Nanobody mutations against a thioredoxin-like protein

The target was a thioredoxin-like fold domain-containing protein from a Clostridiales bacterium. Its binding site consisted mostly of loops, together with a small part of a helix. All structures and binding effects described here were computed, and none were measured.

Target sequence: MSNITLYHFEGCPACGHAKEWIKELYQEKPELKDAKVELVDVHKTPNFKAPAPFYYVPTFFVDGKKVLEGAVTKEKVEEILRQGLNA

Starting nanobody (VHH): EVQLVESGGGVVQPGRSLRLSCAASGFTISDSYMHWVRQAPGKGLEWIGNIWDGGNTRYNPSLKSLVTISRDDSTNTLYLQMNSLRAEDTAIYYCARFAIDETGTGRIYWGKGTLVTVSS

Co-folded model of the target and the binder:
């Protein structure tokens, strides 16, 4: 299993969409539930650490590598969850 | 247009204090969520804390007793006070502005960074 991390903050609409799409995908495609996503709120997480620089949120990392930054779609979120399953 | 320039870094002895500055232009810092973040050699980014509307602050609990974030609205400048410095505090220190753009995406503007080396 790969480690998937989503960097976000509350009040960021694109971040909200990413989180909702994860929930929807888990319900629609239950095999994806094995791809766990760690949520890191960059404003609230006291020990937030990031493996590499990023310039937009939402931003996904898989095993320390940035795989999607900013312009997120439900299709891209599904690709990331499946990447987490194939590790 | 948006620019963030950190200063005040350098070589300091362990146990000493240091104040870093972040000069901001192209926006008003009191209207923004402003952050300090650091990157130690060979490590990822580590969040230090932030300051936002009304002067409210939040800190990394591991650093809370050692750091203070403040700002001066008249000079549009953000500050990081660091006390009791240790070798593990050696890092490049960045200030950052977090904003929401017109598409609803969070955007992060990073400063150039200032190097702090804690060495005896």

Residues are numbered sequentially along each chain, not by an antibody scheme. Initially, CDR3 formed backbone hydrogen bonds with target Ala14, Tyr55 and Val57, while CDR1 and CDR2 met target His43 and the framework lay along target Thr45 to Ala50. Each variant was made from the baseline, meaning the best nanobody so far.

In p.His35Tyr/p.Arg58Asn, the original CDR1 histidine had rested against target His43, while the CDR2 arginine hydrogen-bonded to that residue's backbone and touched target Lys44. Predicted affinity was lower than the baseline's. No reliable pose emerged; tyrosine may have crowded the site, or asparagine may have been too short to reach.

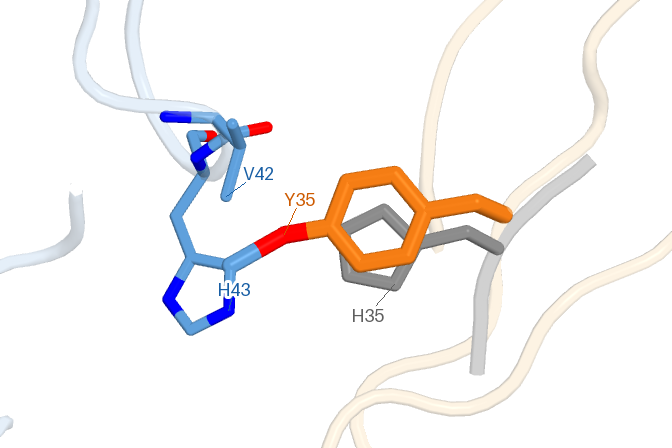
The p.His35Tyr mutation beside target Val42 and His43, with the old side chain gray, the new one orange and target residues blue. These views use one predicted model apiece and draw its polar contacts as dashes; the description keeps to bonds found in a majority of the models.

The p.Gly104Trp/p.Gly106Asn variant replaced two CDR3 glycines that had made backbone hydrogen bonds with target Ala14 and Val57, respectively. It was predicted to stick far worse than the baseline and could not be placed with confidence. Such close backbone pairing probably left little room for side chains.

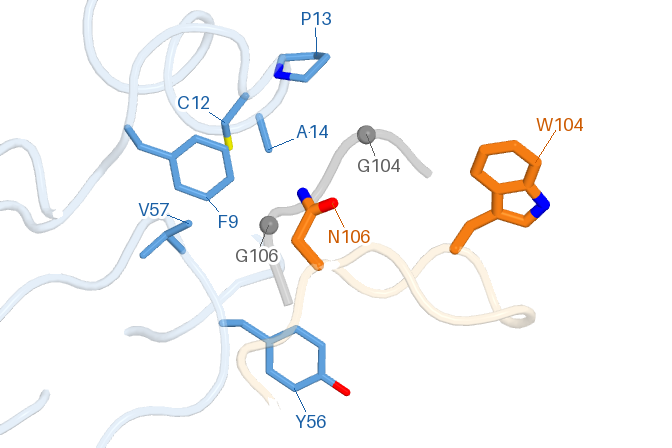
The p.Gly104Trp/p.Gly106Asn variant overlaid on the earlier pose, near target Pro13, Ala14 and Val57.

Next, p.Gly106Trp/p.Ile108Met changed the glycine paired with target Val57 and an isoleucine that had contacted target Phe54 and Tyr55, bonding to the latter's backbone. It was computed to be much the weaker binder. Its pose was uncertain, though an indole ring in place of glycine could have forced the backbones apart.

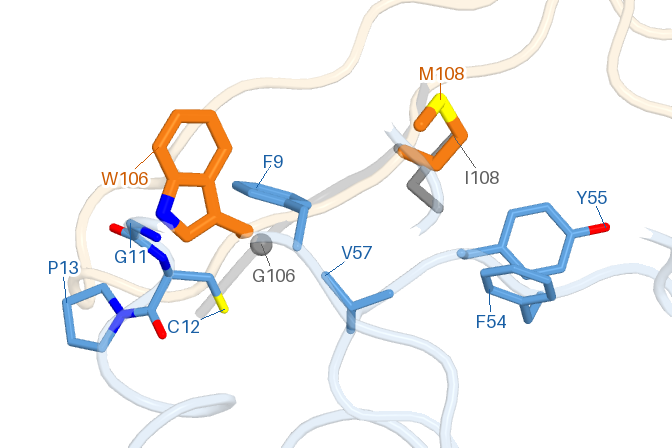
The p.Gly106Trp/p.Ile108Met variant overlaid on the earlier pose, near target Cys12, Phe54, Tyr55 and Val57.

In p.Phe98Leu/p.Gly106Tyr, the same glycine changed along with a CDR3 phenylalanine that had nestled against target Phe9, Val42 and His43. Modelled affinity fell far below the baseline's. No dependable complex resulted, and either lost aromatic contact or crowding at the glycine could have been responsible.

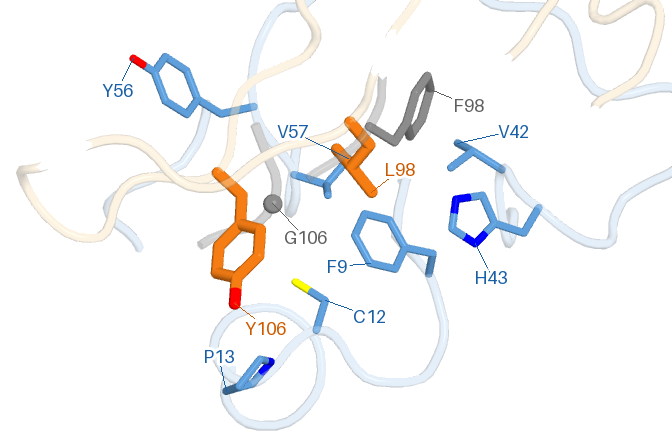
The p.Phe98Leu/p.Gly106Tyr variant overlaid on the earlier pose, near target Phe9, His43 and Val57.

The p.Arg107Lys/p.Ile108Val variant altered CDR3 where arginine had leaned on target Tyr56, and isoleucine on target Phe54 and Tyr55. It was predicted to stick far better and became the baseline. Both new residues kept those contacts, including the backbone bond to target Tyr55. Binder Arg58 also gained contact with target Pro46, and binder Phe98 with target Phe54. Valine, still β-branched but one carbon smaller, may have let the loop settle closer, although its effect was not separated from lysine's.

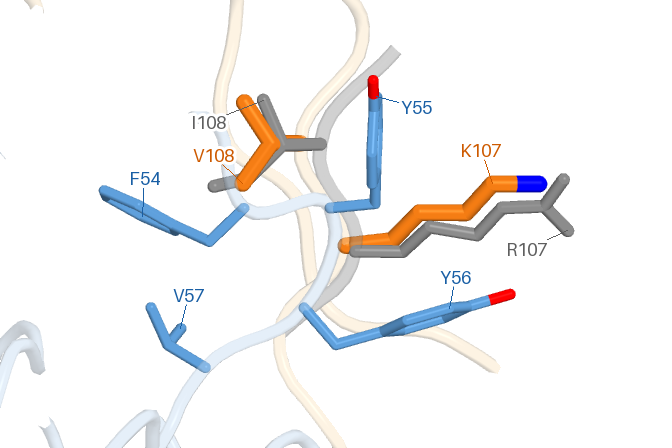
The p.Arg107Lys/p.Ile108Val mutations beside target Phe54, Tyr55 and Tyr56.

Built on that baseline, p.Asn50Thr/p.Phe98Leu replaced a CDR2 asparagine hydrogen-bonded to the target His43 backbone and the phenylalanine touching target Phe9, Val42, His43 and Phe54. It was predicted to be a far weaker binder. There was no trustworthy pose, but both smaller residues could have loosened the hold around target His43.

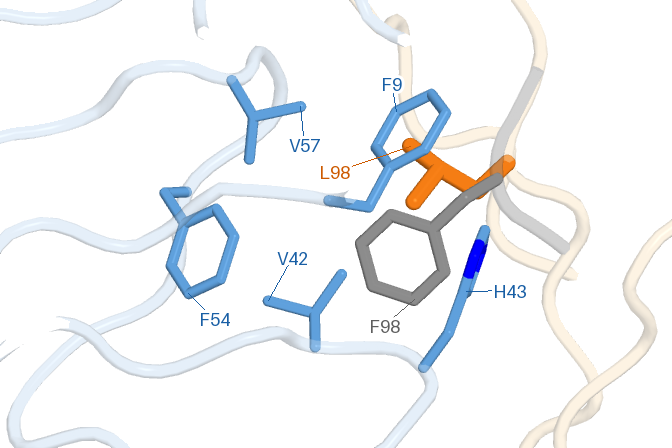
The p.Phe98Leu mutation among target Phe9, Val42, His43 and Phe54.

In p.Thr105Pro/p.Val108Ile, the threonine had contacted target Tyr56 and Gly70, and the valine target Phe54 and Tyr55. Computed affinity was far lower than the baseline's, with the pose unresolved. Proline may have distorted CDR3, and restoring isoleucine may have undone the earlier gain.

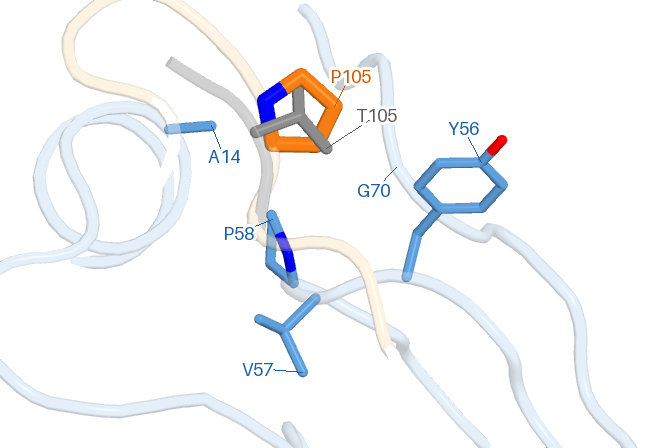
The p.Thr105Pro mutation near target Tyr56, Val57 and Gly70.

The p.Tyr33His/p.Phe98Leu variant changed a CDR1 tyrosine lying against target His43 and the phenylalanine that shared that contact. It was expected to stick far worse than the baseline. Histidine preserved the tyrosine's contact, but leucine held only target Phe9 and Val42, losing His43 and Phe54. Binder Asn60 also lost a backbone bond to target Pro46. Leucine seemed too small to span this largely aromatic patch, though it was never tested alone.

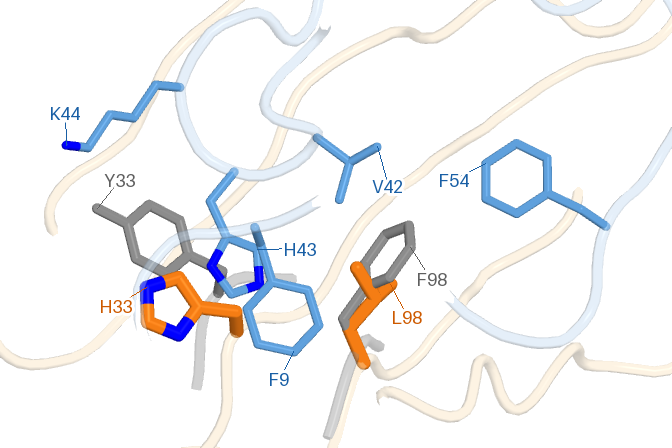
The p.Tyr33His/p.Phe98Leu mutations near target Phe9, Val42, His43 and Phe54.

In p.Tyr59Phe/p.Val108Tyr, the CDR2 tyrosine had only grazed target Pro46, whereas the valine sat against target Phe54 and Tyr55. The variant was modelled as much weaker than the baseline and had no convincing placement. A large ring in valine's space seemed a likelier cause than the loss of a peripheral hydroxyl.

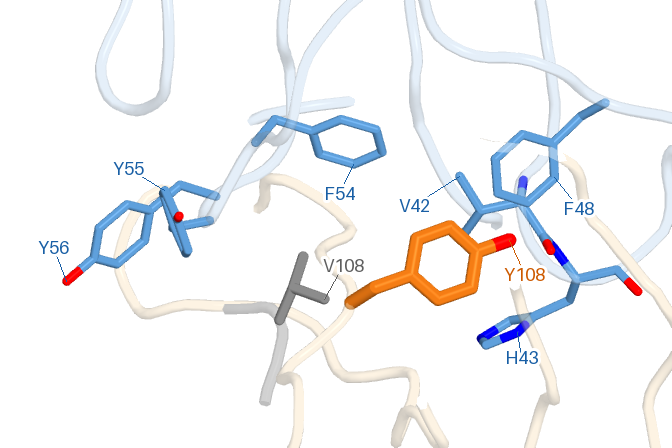
The p.Val108Tyr mutation overlaid on the earlier pose, near target Phe54, Tyr55 and Tyr56.

The p.Phe98Asn/p.Gly106Glu variant put polar groups in place of the ring between target Phe9 and Phe54 and the glycine bonded to target Val57. Its predicted affinity was far below the baseline's. New contacts could not be assigned, but burying an amide and a charge against mostly nonpolar surface was probably costly.

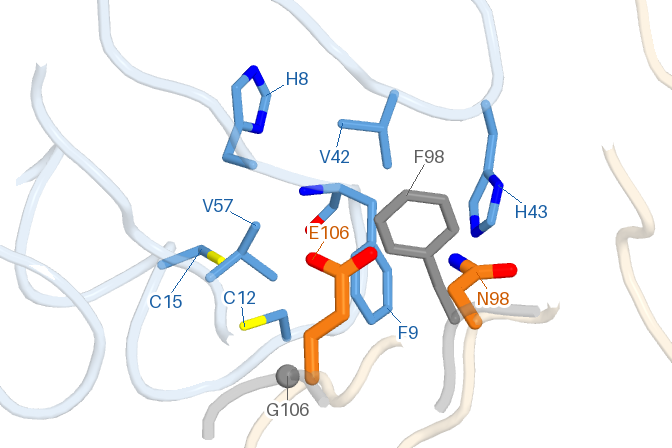
The p.Phe98Asn/p.Gly106Glu variant overlaid on the earlier pose, near target Phe9, Cys12, Val42 and Val57.

In p.Arg58Tyr/p.Val108Ile, the arginine had reached target His43, Lys44 and Pro46, and the valine target Phe54 and Tyr55. This nanobody was computed to stick far worse than the baseline, without a reliable pose. A second loss involving isoleucine suggested a preference for valine, although removing arginine's hydrogen bond could also have mattered.

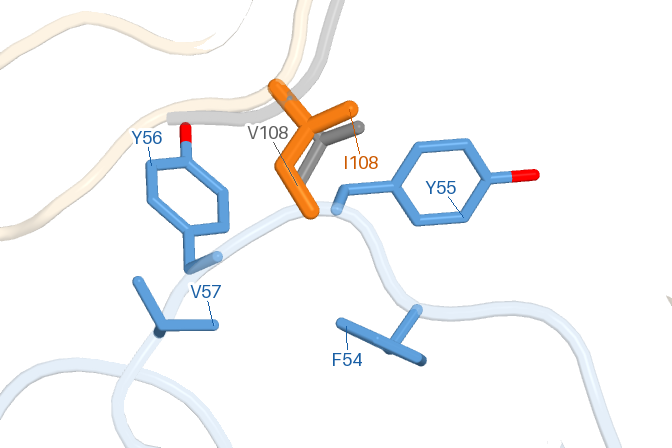
The p.Val108Ile mutation beside target Phe54 and Tyr55.

With p.Thr105Phe/p.Val108Phe, rings replaced the threonine at target Tyr56 and Gly70 and the valine at target Phe54 and Tyr55. The result was predicted to be a much weaker binder than the baseline. Its arrangement remained uncertain; the added bulk may have disrupted CDR3's backbone pairing.

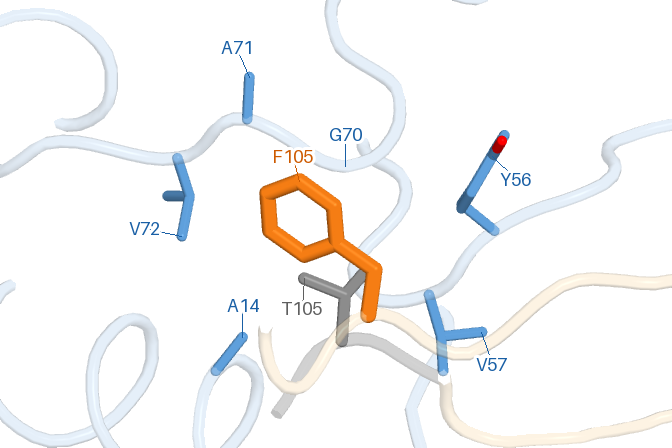
The p.Thr105Phe mutation near target Tyr56, Gly70 and Ala71.

The p.Phe98Trp/p.Asp101Ser variant enlarged the ring between target Phe9 and Phe54 and removed an aspartate that had brushed target Tyr56. Modelled affinity was lower than the baseline's. Tryptophan kept phenylalanine's partners and added target Tyr56 and Val57, while serine made no lasting contact. However, binder Arg58 and Asn60 lost interactions with target Pro46, so the larger ring may have gained local contact by shifting the rest of the interface.

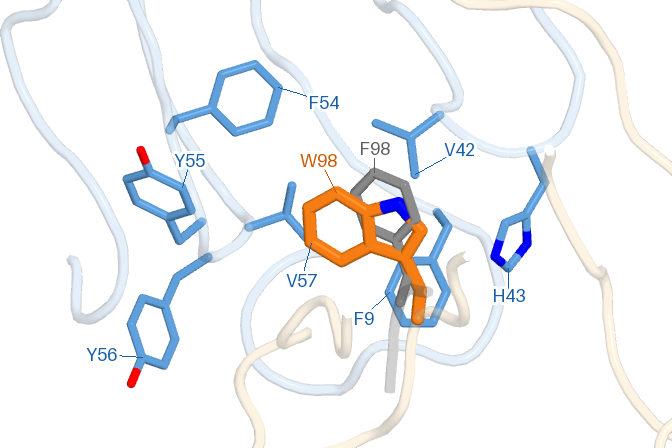
The p.Phe98Trp mutation among target Phe9, His43, Phe54, Tyr56 and Val57.

In p.Ile100Leu/p.Thr105Met, the CDR3 isoleucine had covered target Phe9, Cys12 and Pro13, and the threonine target Tyr56 and Gly70. The variant was predicted to stick worse than the baseline. Leucine retained its predecessor's partners, but methionine only skimmed those of threonine, perhaps because a long, flexible chain fitted less snugly than a branched one.

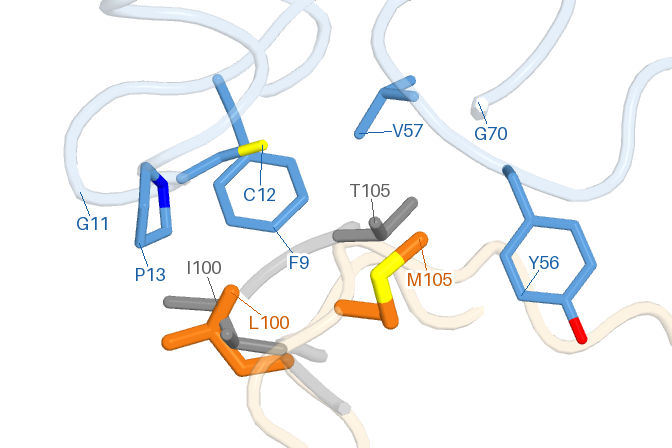
The p.Ile100Leu/p.Thr105Met mutations near target Phe9, Pro13, Tyr56 and Gly70.

The p.Asn50Ser/p.Val108Tyr variant shortened the residue bonded to the target His43 backbone and enlarged the one against target Phe54 and Tyr55. It was computed to be far weaker than the baseline. No clear pose emerged, as with the earlier tyrosine here, which was consistent with crowding, though serine may also have forfeited the hydrogen bond.

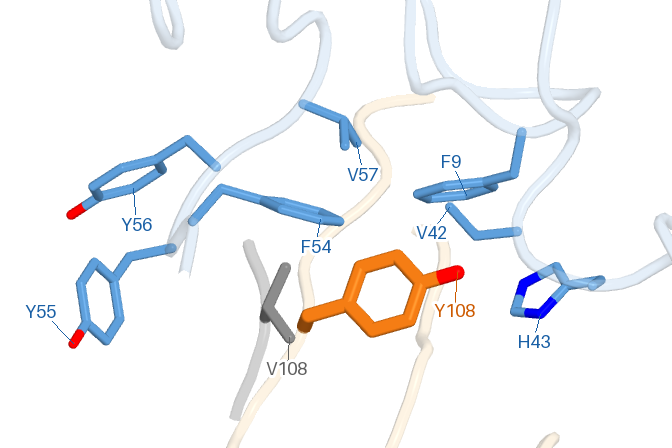
The p.Val108Tyr mutation overlaid on the earlier pose, near target His43, Phe54 and Tyr55.

In p.Asp101Ser/p.Thr105Ile, the aspartate had scarcely met target Tyr56, while the threonine rested on target Tyr56 and Gly70. Predicted affinity was about the same, and the baseline was kept. Serine had no stable partner; isoleucine, β-branched like threonine, kept both contacts and added target Ala71. Binder Leu45 gained target Pro53 while binder Arg58 lost target Pro46, so gains and losses may have cancelled.

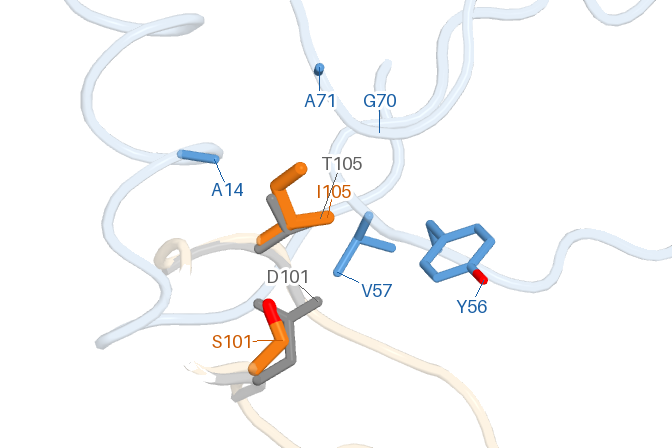
The p.Asp101Ser/p.Thr105Ile mutations near target Tyr56, Gly70 and Ala71.

The p.Tyr33Arg/p.Tyr59Ile variant replaced one tyrosine lying against target His43 and another grazing target Pro46. It was predicted to stick better and became the baseline. Both new residues made the same contacts as before. Binder Leu45 shifted its packing from target Ala50 to Pro53, and binder Asn60 lost its backbone bond to target Pro46. These changes did not explain the improvement.

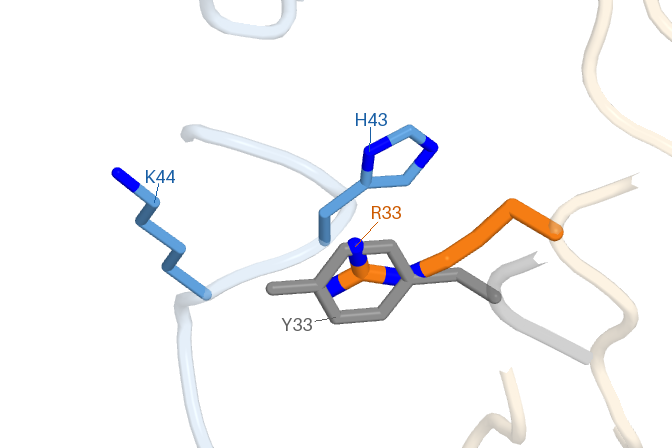
The p.Tyr33Arg mutation beside target His43 and Lys44.

Made from that baseline, p.Asn50Gly/p.Val108Trp removed the side chain bonded to target His43 and replaced the valine against target Phe54 and Tyr55. It was modelled as much the weaker binder and could not be positioned reliably. Both the missing amide and the oversized ring were plausible causes.

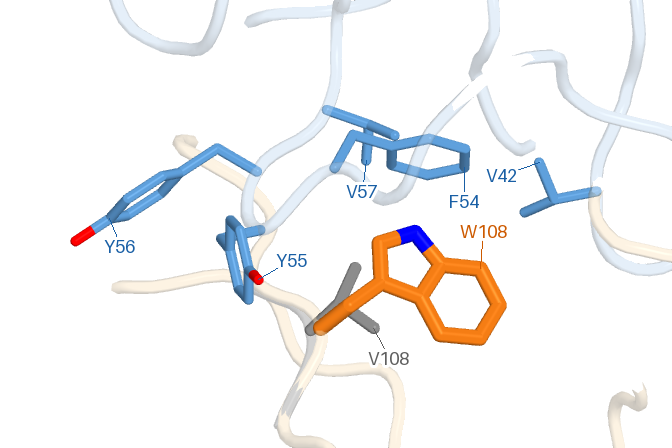
The p.Val108Trp mutation overlaid on the earlier pose, near target Val42, Phe54 and Tyr55.

The best design overall carried p.Tyr33Arg/p.Tyr59Ile/p.Arg107Lys/p.Ile108Val. It was predicted to bind far better than the starting nanobody, with moderate confidence in the modelled interface.

Final sequence: EVQLVESGGGVVQPGRSLRLSCAASGFTISDSRMHWVRQAPGKGLEWIGNIWDGGNTRINPSLKSLVTISRDDSTNTLYLQMNSLRAEDTAIYYCARFAIDETGTGKVYWGKGTLVTVSS

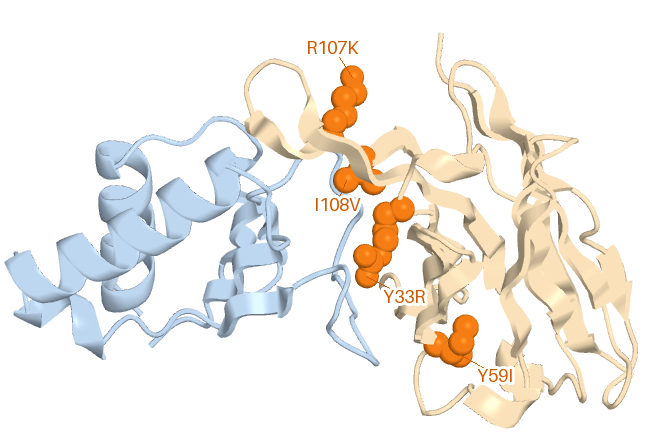
The whole final complex, with the target pale blue, the binder pale orange and side chains that differ from the start as orange spheres.

The predictions favored a close-fitting CDR3, with binder Gly104, Gly106 and Val108 pairing backbones with target Ala14, Val57 and Tyr55. Around these, they favored phenylalanine at binder position 98 to span target Phe9, Val42, His43 and Phe54, an aliphatic residue at 100, a β-branched threonine or isoleucine at 105, and Lys107 together with Val108. Binder His35, Asn50 and Arg33, the last introduced with Ile59, surrounded target His43, and binder Arg58 met target Lys44. Framework Leu45, Trp47 and Trp110 supplied further hydrogen bonds to the target backbone but were never varied.

Because mutations always came in pairs, these preferences remained inferences. The predictions argued against adding side chains at binder Gly104 or Gly106, exceeding valine's size at 108, shortening Asn50, or exchanging Phe98 for a smaller, polar or larger residue. Overall, they favored compact side chains that let the two backbones meet over extra bulk.